User: How can an antibody grip a largely helical surface where greasy side chains lie among charged ones? The target is an anti-sigma factor antagonist from Chlorobiaceae, possibly a single domain of it.

Target: MIISENTFNNITVIALQGTLDARNAPQLKQFNSAGAAANSIVINLSEVDFLDSSGLGAIVSITRLKRSQGGDVILACMNDKVRNVFEITHVYKLFDIYDDVEAATLNAEKKQTSL

Starting antibody Fv: VH: QVQLVQSGAEVKKPGSSVKVSCKASGGSFSNYGISWVRQAPGQGLEWMGGIFLIVDKINYAQKFQGRVTITADESTSTAYMELSSLRSEDTAVYYCARGDELELLAEFWGQGTLVTVSS VL: DIQMTQSPSSLSASVGDRVTITCRASQSLIFGPNWYQQKPGKAPKLLIYARSYLQSGVPSRFSGSGSGTDFTLTISSLQPEDFATYYCQQDWKTPETFGQGTKVEIK

Advisor: It must cover the hydrophobic groups while giving nearby charges polar partners. All structures and outcomes here are computed from models, not measured. Binder residues are marked HC (heavy chain) or LC (light chain), numbered sequentially along each; unmarked residues are the target's.

Initially, HC CDR-H2 lies against Val60, Arg64, Arg67 and Leu94, and HC CDR-H3 meets His90 and its neighbours. LC Phe31 rests among Arg83, Phe86, Glu87, Tyr92 and Ile97, while LC Asp91 and LC Glu96 form salt bridges with Lys93.

User: What does HC Ser35Gly + HC Lys57Gly + LC Phe31Leu do to this baseline?

Advisor: Predicted binding is weaker. LC Leu31 loses the ring's contacts with Phe86 and Ile97. HC Gly57 removes a charge repulsion with Arg67 but also most of the packing there, and HC Gly35 gives up a glancing touch on Lys93.

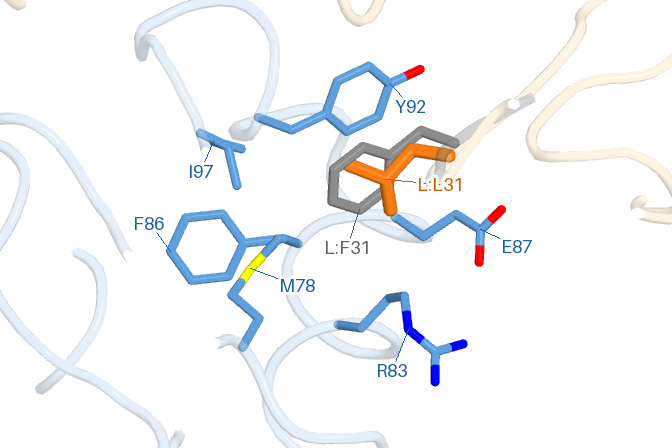
LC Phe31Leu near Phe86 and Ile97, with the old side chain gray, the new orange and target residues blue. In every panel, a dashed line is a polar contact in that particular model; the text follows the consensus of the predictions, so the two can differ.

User: And HC Ile54Pro + LC Phe31Met?

Advisor: The pair scores below the baseline. LC Met31, though flexible, also misses Phe86 and Ile97. HC Pro54 keeps the backbone hydrogen bond to Arg64 but leaves Val60 and Leu94, so either mutation could be responsible.

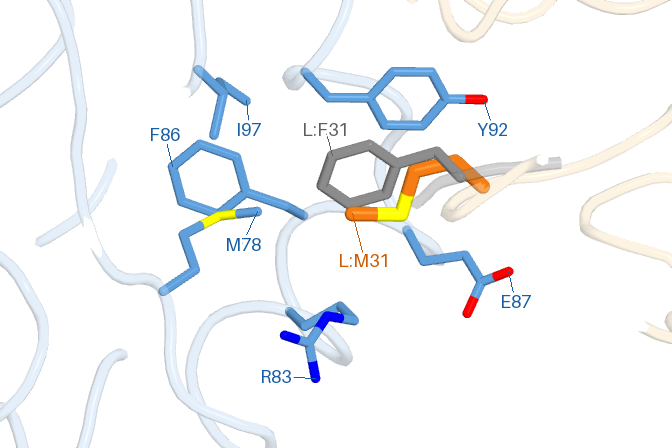
LC Phe31Met beside Met78, Phe86 and Ile97.

User: What about LC Phe31Tyr + LC Asp91Asn?

Advisor: The calculation disfavors it. LC Tyr31 loses the same hydrophobic contacts, perhaps because its hydroxyl fits poorly there. Neutral LC Asn91 still hydrogen-bonds to Tyr92 but cannot form the Lys93 salt bridge.

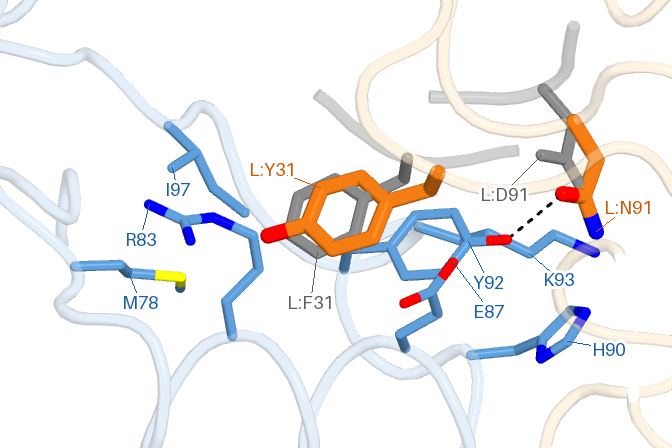
LC Phe31Tyr + LC Asp91Asn with Tyr92, Lys93 and Ile97.

User: HC Val55Ser + HC Leu102Tyr + LC Phe31Leu?

Advisor: Predicted binding is far weaker. The model finds no reliable arrangement, so new contacts cannot be read. Serine may be a poor substitute where HC Val55 covers Arg67 and Leu94, but the mutations cannot be separated.

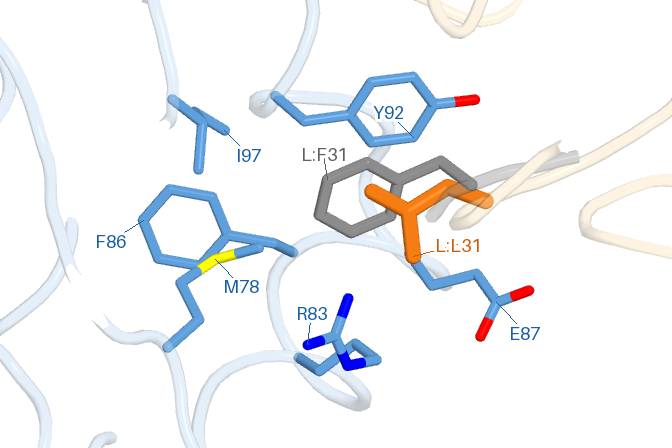
LC Phe31Leu with Arg83, Phe86 and Tyr92.

User: How does LC Ala50Tyr + LC Glu96Asp fare?

Advisor: It scores far below the baseline, and its placement is uncertain. Tyrosine might crowd Glu87, which LC Ala50 touches, and the shorter LC Asp96 might fall short of Lys93.

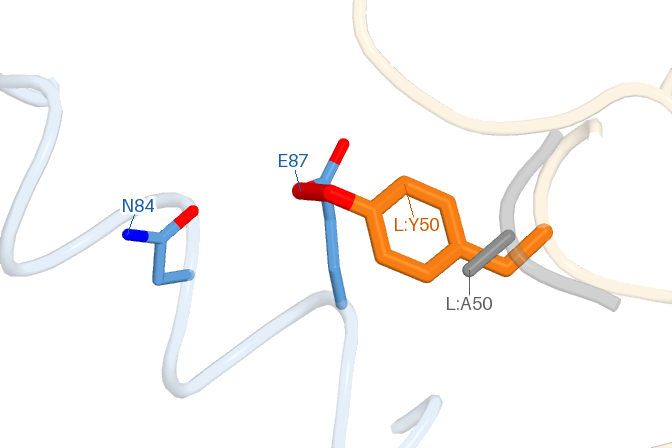
LC Ala50Tyr beside Asn84 and Glu87.

User: Take HC Lys57Tyr + HC Leu105Thr.

Advisor: Predicted binding is essentially unchanged, so the baseline stays. HC Tyr57 lies against Arg67 without lysine's repulsion, and HC Thr105 preserves contact with His90.

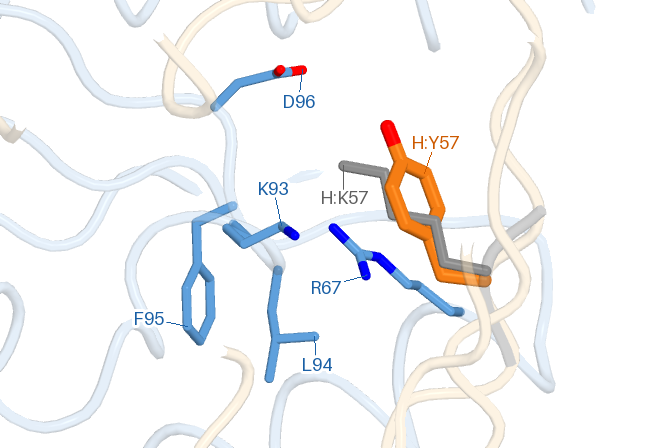
HC Lys57Tyr near Arg67 and Leu94.

User: What follows from HC Leu104Gln + LC Asp91Thr?

Advisor: The predicted effect is neutral, and neither is kept. LC Thr91 retains the Tyr92 hydrogen bond but loses the Lys93 salt bridge. HC Gln104 keeps most of leucine's packing and adds a backbone hydrogen bond with Thr89, possibly compensating.

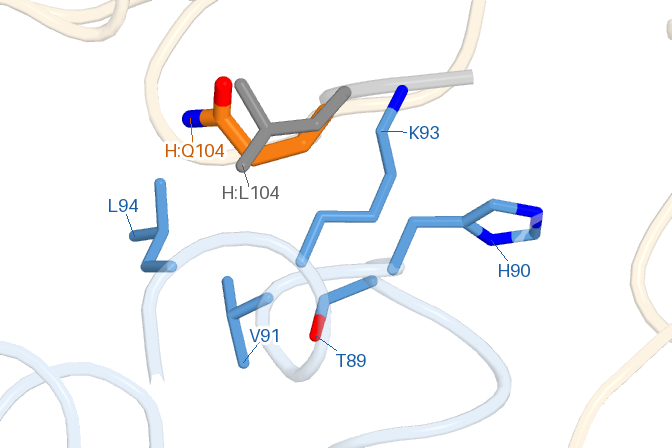
HC Leu104Gln among Thr89, His90 and Lys93.

User: And LC Ile30Leu + LC Asp91Tyr?

Advisor: This is predicted to bind much worse, with no dependable model of the complex. A bulky, uncharged ring may not fit where LC Asp91 meets Tyr92 and Lys93, though the mutation beside Arg83 could also contribute.

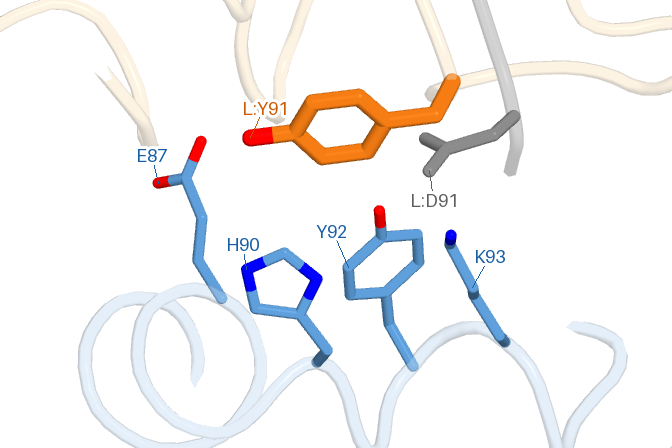
LC Asp91Tyr beside Tyr92 and Lys93.

User: What about HC Lys57His + HC Leu105Pro + LC Ala50Arg?

Advisor: The predicted effect is negative. HC His57 gains a hydrogen bond to Arg67 and LC Arg50 still touches Glu87, but HC Pro105 leaves His90. Lys93 also loses its bonds to HC Leu104 and LC Asp91, which may outweigh the gain.

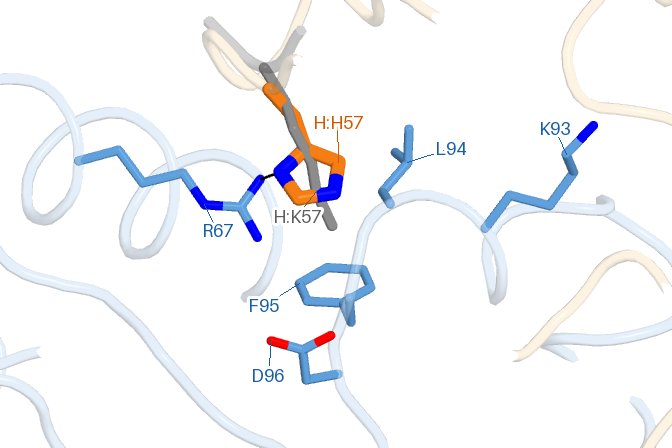
HC Lys57His near Arg67 and Lys93.

User: HC Leu102Phe + HC Leu104Tyr + HC Leu105Pro?

Advisor: This round scores level with the baseline, which stands. HC Phe102 settles against Thr89 and Val91, which leucine only grazes, and HC Pro105 spans Ile88 to His90. HC Tyr104 loses leucine's contacts, so gains and losses may cancel.

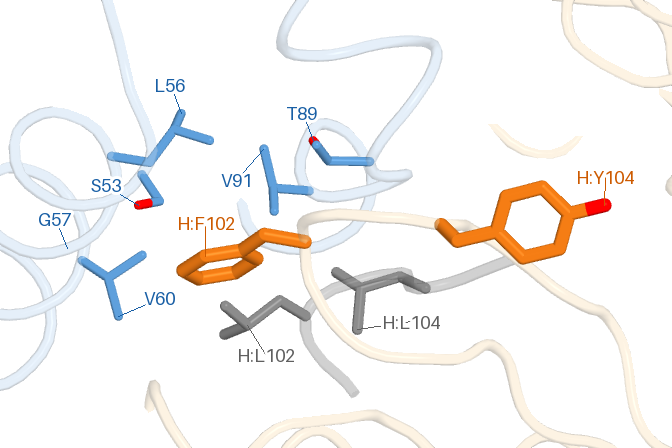
HC Leu104Tyr + HC Leu102Phe near Thr89 and Val91, with the old binder overlaid on the new pose.

User: How about HC Glu101Gly + LC Ile30Leu + LC Lys93Arg?

Advisor: Predicted binding is stronger, and this becomes the baseline. LC Arg93 hydrogen-bonds to the Ile97 backbone and lies against Tyr98, where lysine only brushes Ile97; arginine's longer reach and flat tip plausibly suit this strand. LC Leu30 adds a backbone hydrogen bond to Arg83. HC position 101 makes no lasting contact either way, and individual contributions are unresolved.

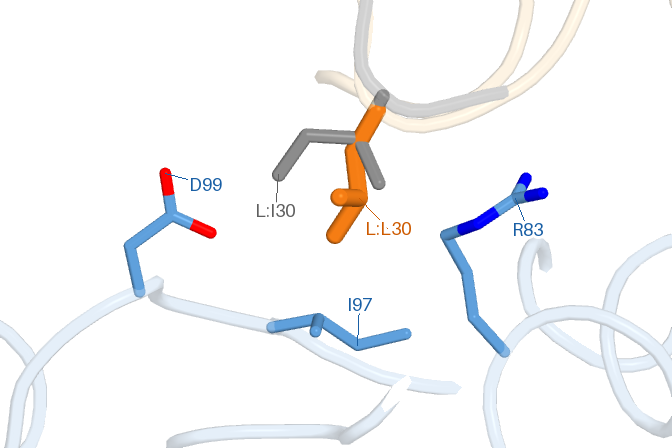
LC Ile30Leu beside Arg83, Ile97 and Asp99.

User: From there, HC Val55Asn + HC Leu104Phe + LC Arg93Phe?

Advisor: The calculation strongly disfavors it. LC Phe93 lacks arginine's hydrogen-bond donors and leaves Ile97 and Tyr98. Polar HC Asn55 loses Leu94 and nearly all contact with Arg67, while HC Phe104 holds Lys93 but drops His90 and Leu94.

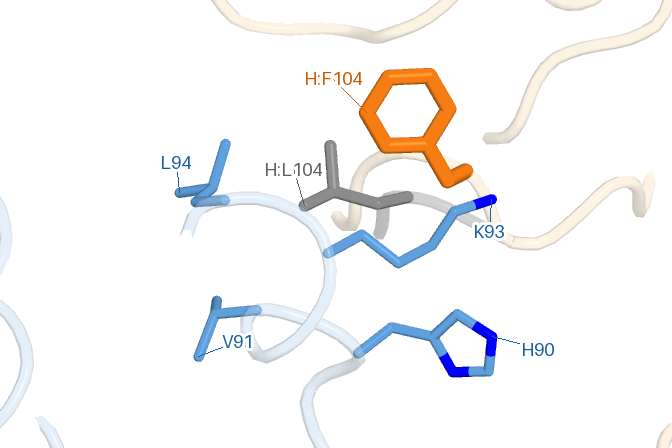
HC Leu104Phe with His90, Lys93 and Leu94.

User: And HC Leu104Gly + LC Gly32Thr?

Advisor: Predicted binding hardly moves, so neither is adopted. HC Gly104 loses its packing yet keeps the backbone bond to Lys93, suggesting that this side chain is dispensable. LC Thr32 trades a backbone bond to Glu87 for contact with Tyr92.

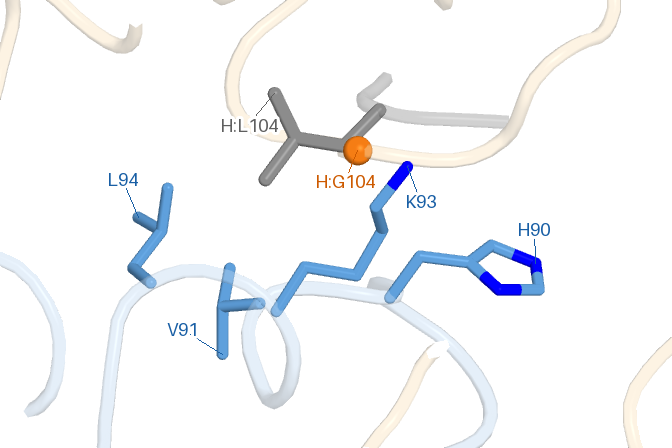
HC Leu104Gly near His90, Val91 and Lys93.

User: What does HC Leu53Gln + LC Leu30Thr + LC Trp92Tyr do?

Advisor: It is predicted to bind worse. HC Gln53 preserves the backbone bond to Arg64, but the shorter LC Thr30 only skims Arg83. LC Tyr92 exchanges packing on the target's Tyr92 and Ile97 for a hydrogen bond to the Ile97 backbone. Reduced hydrophobic coverage is a plausible cause.

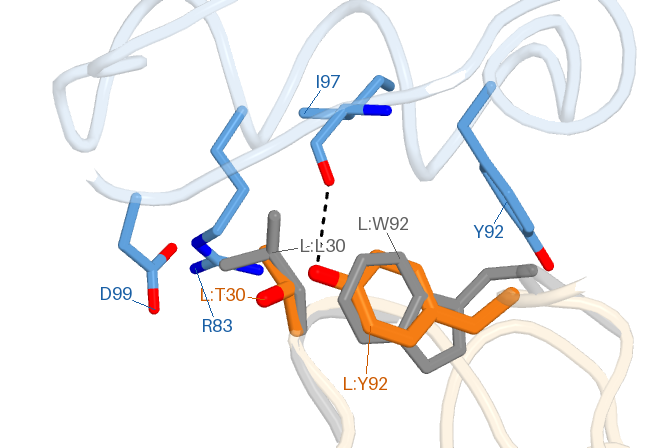
LC Leu30Thr + LC Trp92Tyr with the target's Arg83, Tyr92 and Ile97.

User: HC Gly99Val + HC Leu102Phe?

Advisor: The pair scores above the baseline and is carried forward. HC Val99 meets Lys93, where glycine makes no lasting contact. HC Phe102 reaches Leu56 and Val91 and forms a backbone hydrogen bond with Thr89. Both probably bury more nonpolar surface, though neither is tested alone.

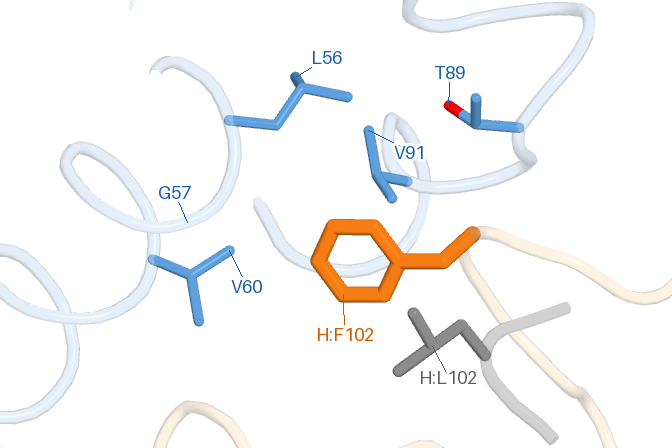
HC Leu102Phe near Leu56, Thr89 and Val91, with the old binder overlaid on the new pose.

User: Then HC Asp100Gly + LC Arg93Ser?

Advisor: The predicted effect is negative. LC Ser93 appears too short for Ile97 and Tyr98. HC position 100 is peripheral before and after, although nearby HC Phe102 loses its Thr89 bond.

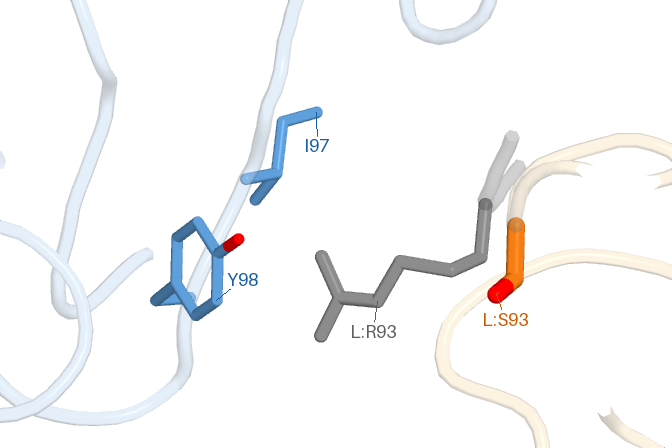
LC Arg93Ser beside Ile97 and Tyr98.

User: And HC Lys57Leu + HC Asp100Glu + LC Gly32Ala?

Advisor: It scores about even, leaving the baseline in place. HC Leu57 keeps Leu94 but loses Arg67 and a hydrogen bond to the Lys93 backbone. HC Glu100 makes no lasting contact, and LC Ala32 loses the Glu87 bond. The contacts do not clearly explain this tolerance.

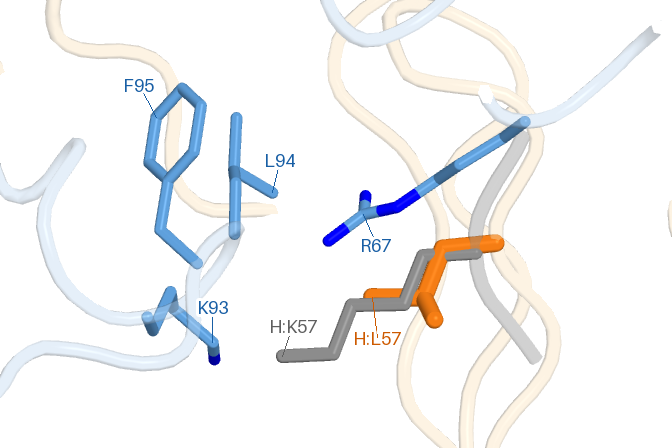
HC Lys57Leu among Arg67, Lys93 and Leu94.

User: Which design is best overall?

Advisor: The one carrying HC Gly99Val + HC Glu101Gly + HC Leu102Phe + LC Ile30Leu + LC Lys93Arg. It is predicted to bind far better than the start, with a confidently modelled interface.

Final sequence: VH: QVQLVQSGAEVKKPGSSVKVSCKASGGSFSNYGISWVRQAPGQGLEWMGGIFLIVDKINYAQKFQGRVTITADESTSTAYMELSSLRSEDTAVYYCARVDGFELLAEFWGQGTLVTVSS VL: DIQMTQSPSSLSASVGDRVTITCRASQSLLFGPNWYQQKPGKAPKLLIYARSYLQSGVPSRFSGSGSGTDFTLTISSLQPEDFATYYCQQDWRTPETFGQGTKVEIK

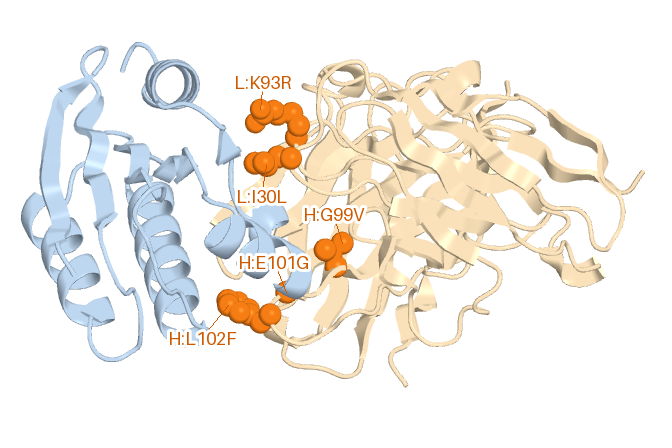
The final complex, target pale blue and binder pale orange, with mutated side chains as orange spheres.

User: So what does this target want?

Advisor: The predictions favor hydrophobic coverage bordered by polar anchors, though every round combines mutations. Coverage comes from LC Phe31 against Phe86 and Ile97, LC Trp92 against Tyr92, and LC Leu30 against Arg83. HC Ile54 and HC Val55 cover Val60 and Leu94, HC Phe102 reaches Leu56 and Val91, and HC Val99 meets Lys93. The anchors are LC Arg93 at the Ile97 strand, acidic LC Asp91 and LC Glu96 around Lys93, and HC CDR-H2 backbone bonds to Arg64 and Arg67.

HC positions 57 and 104 appear more forgiving. The calculations argue against replacing LC Phe31 or LC Arg93, making HC position 55 polar, or putting bulky residues at LC positions 50 and 91.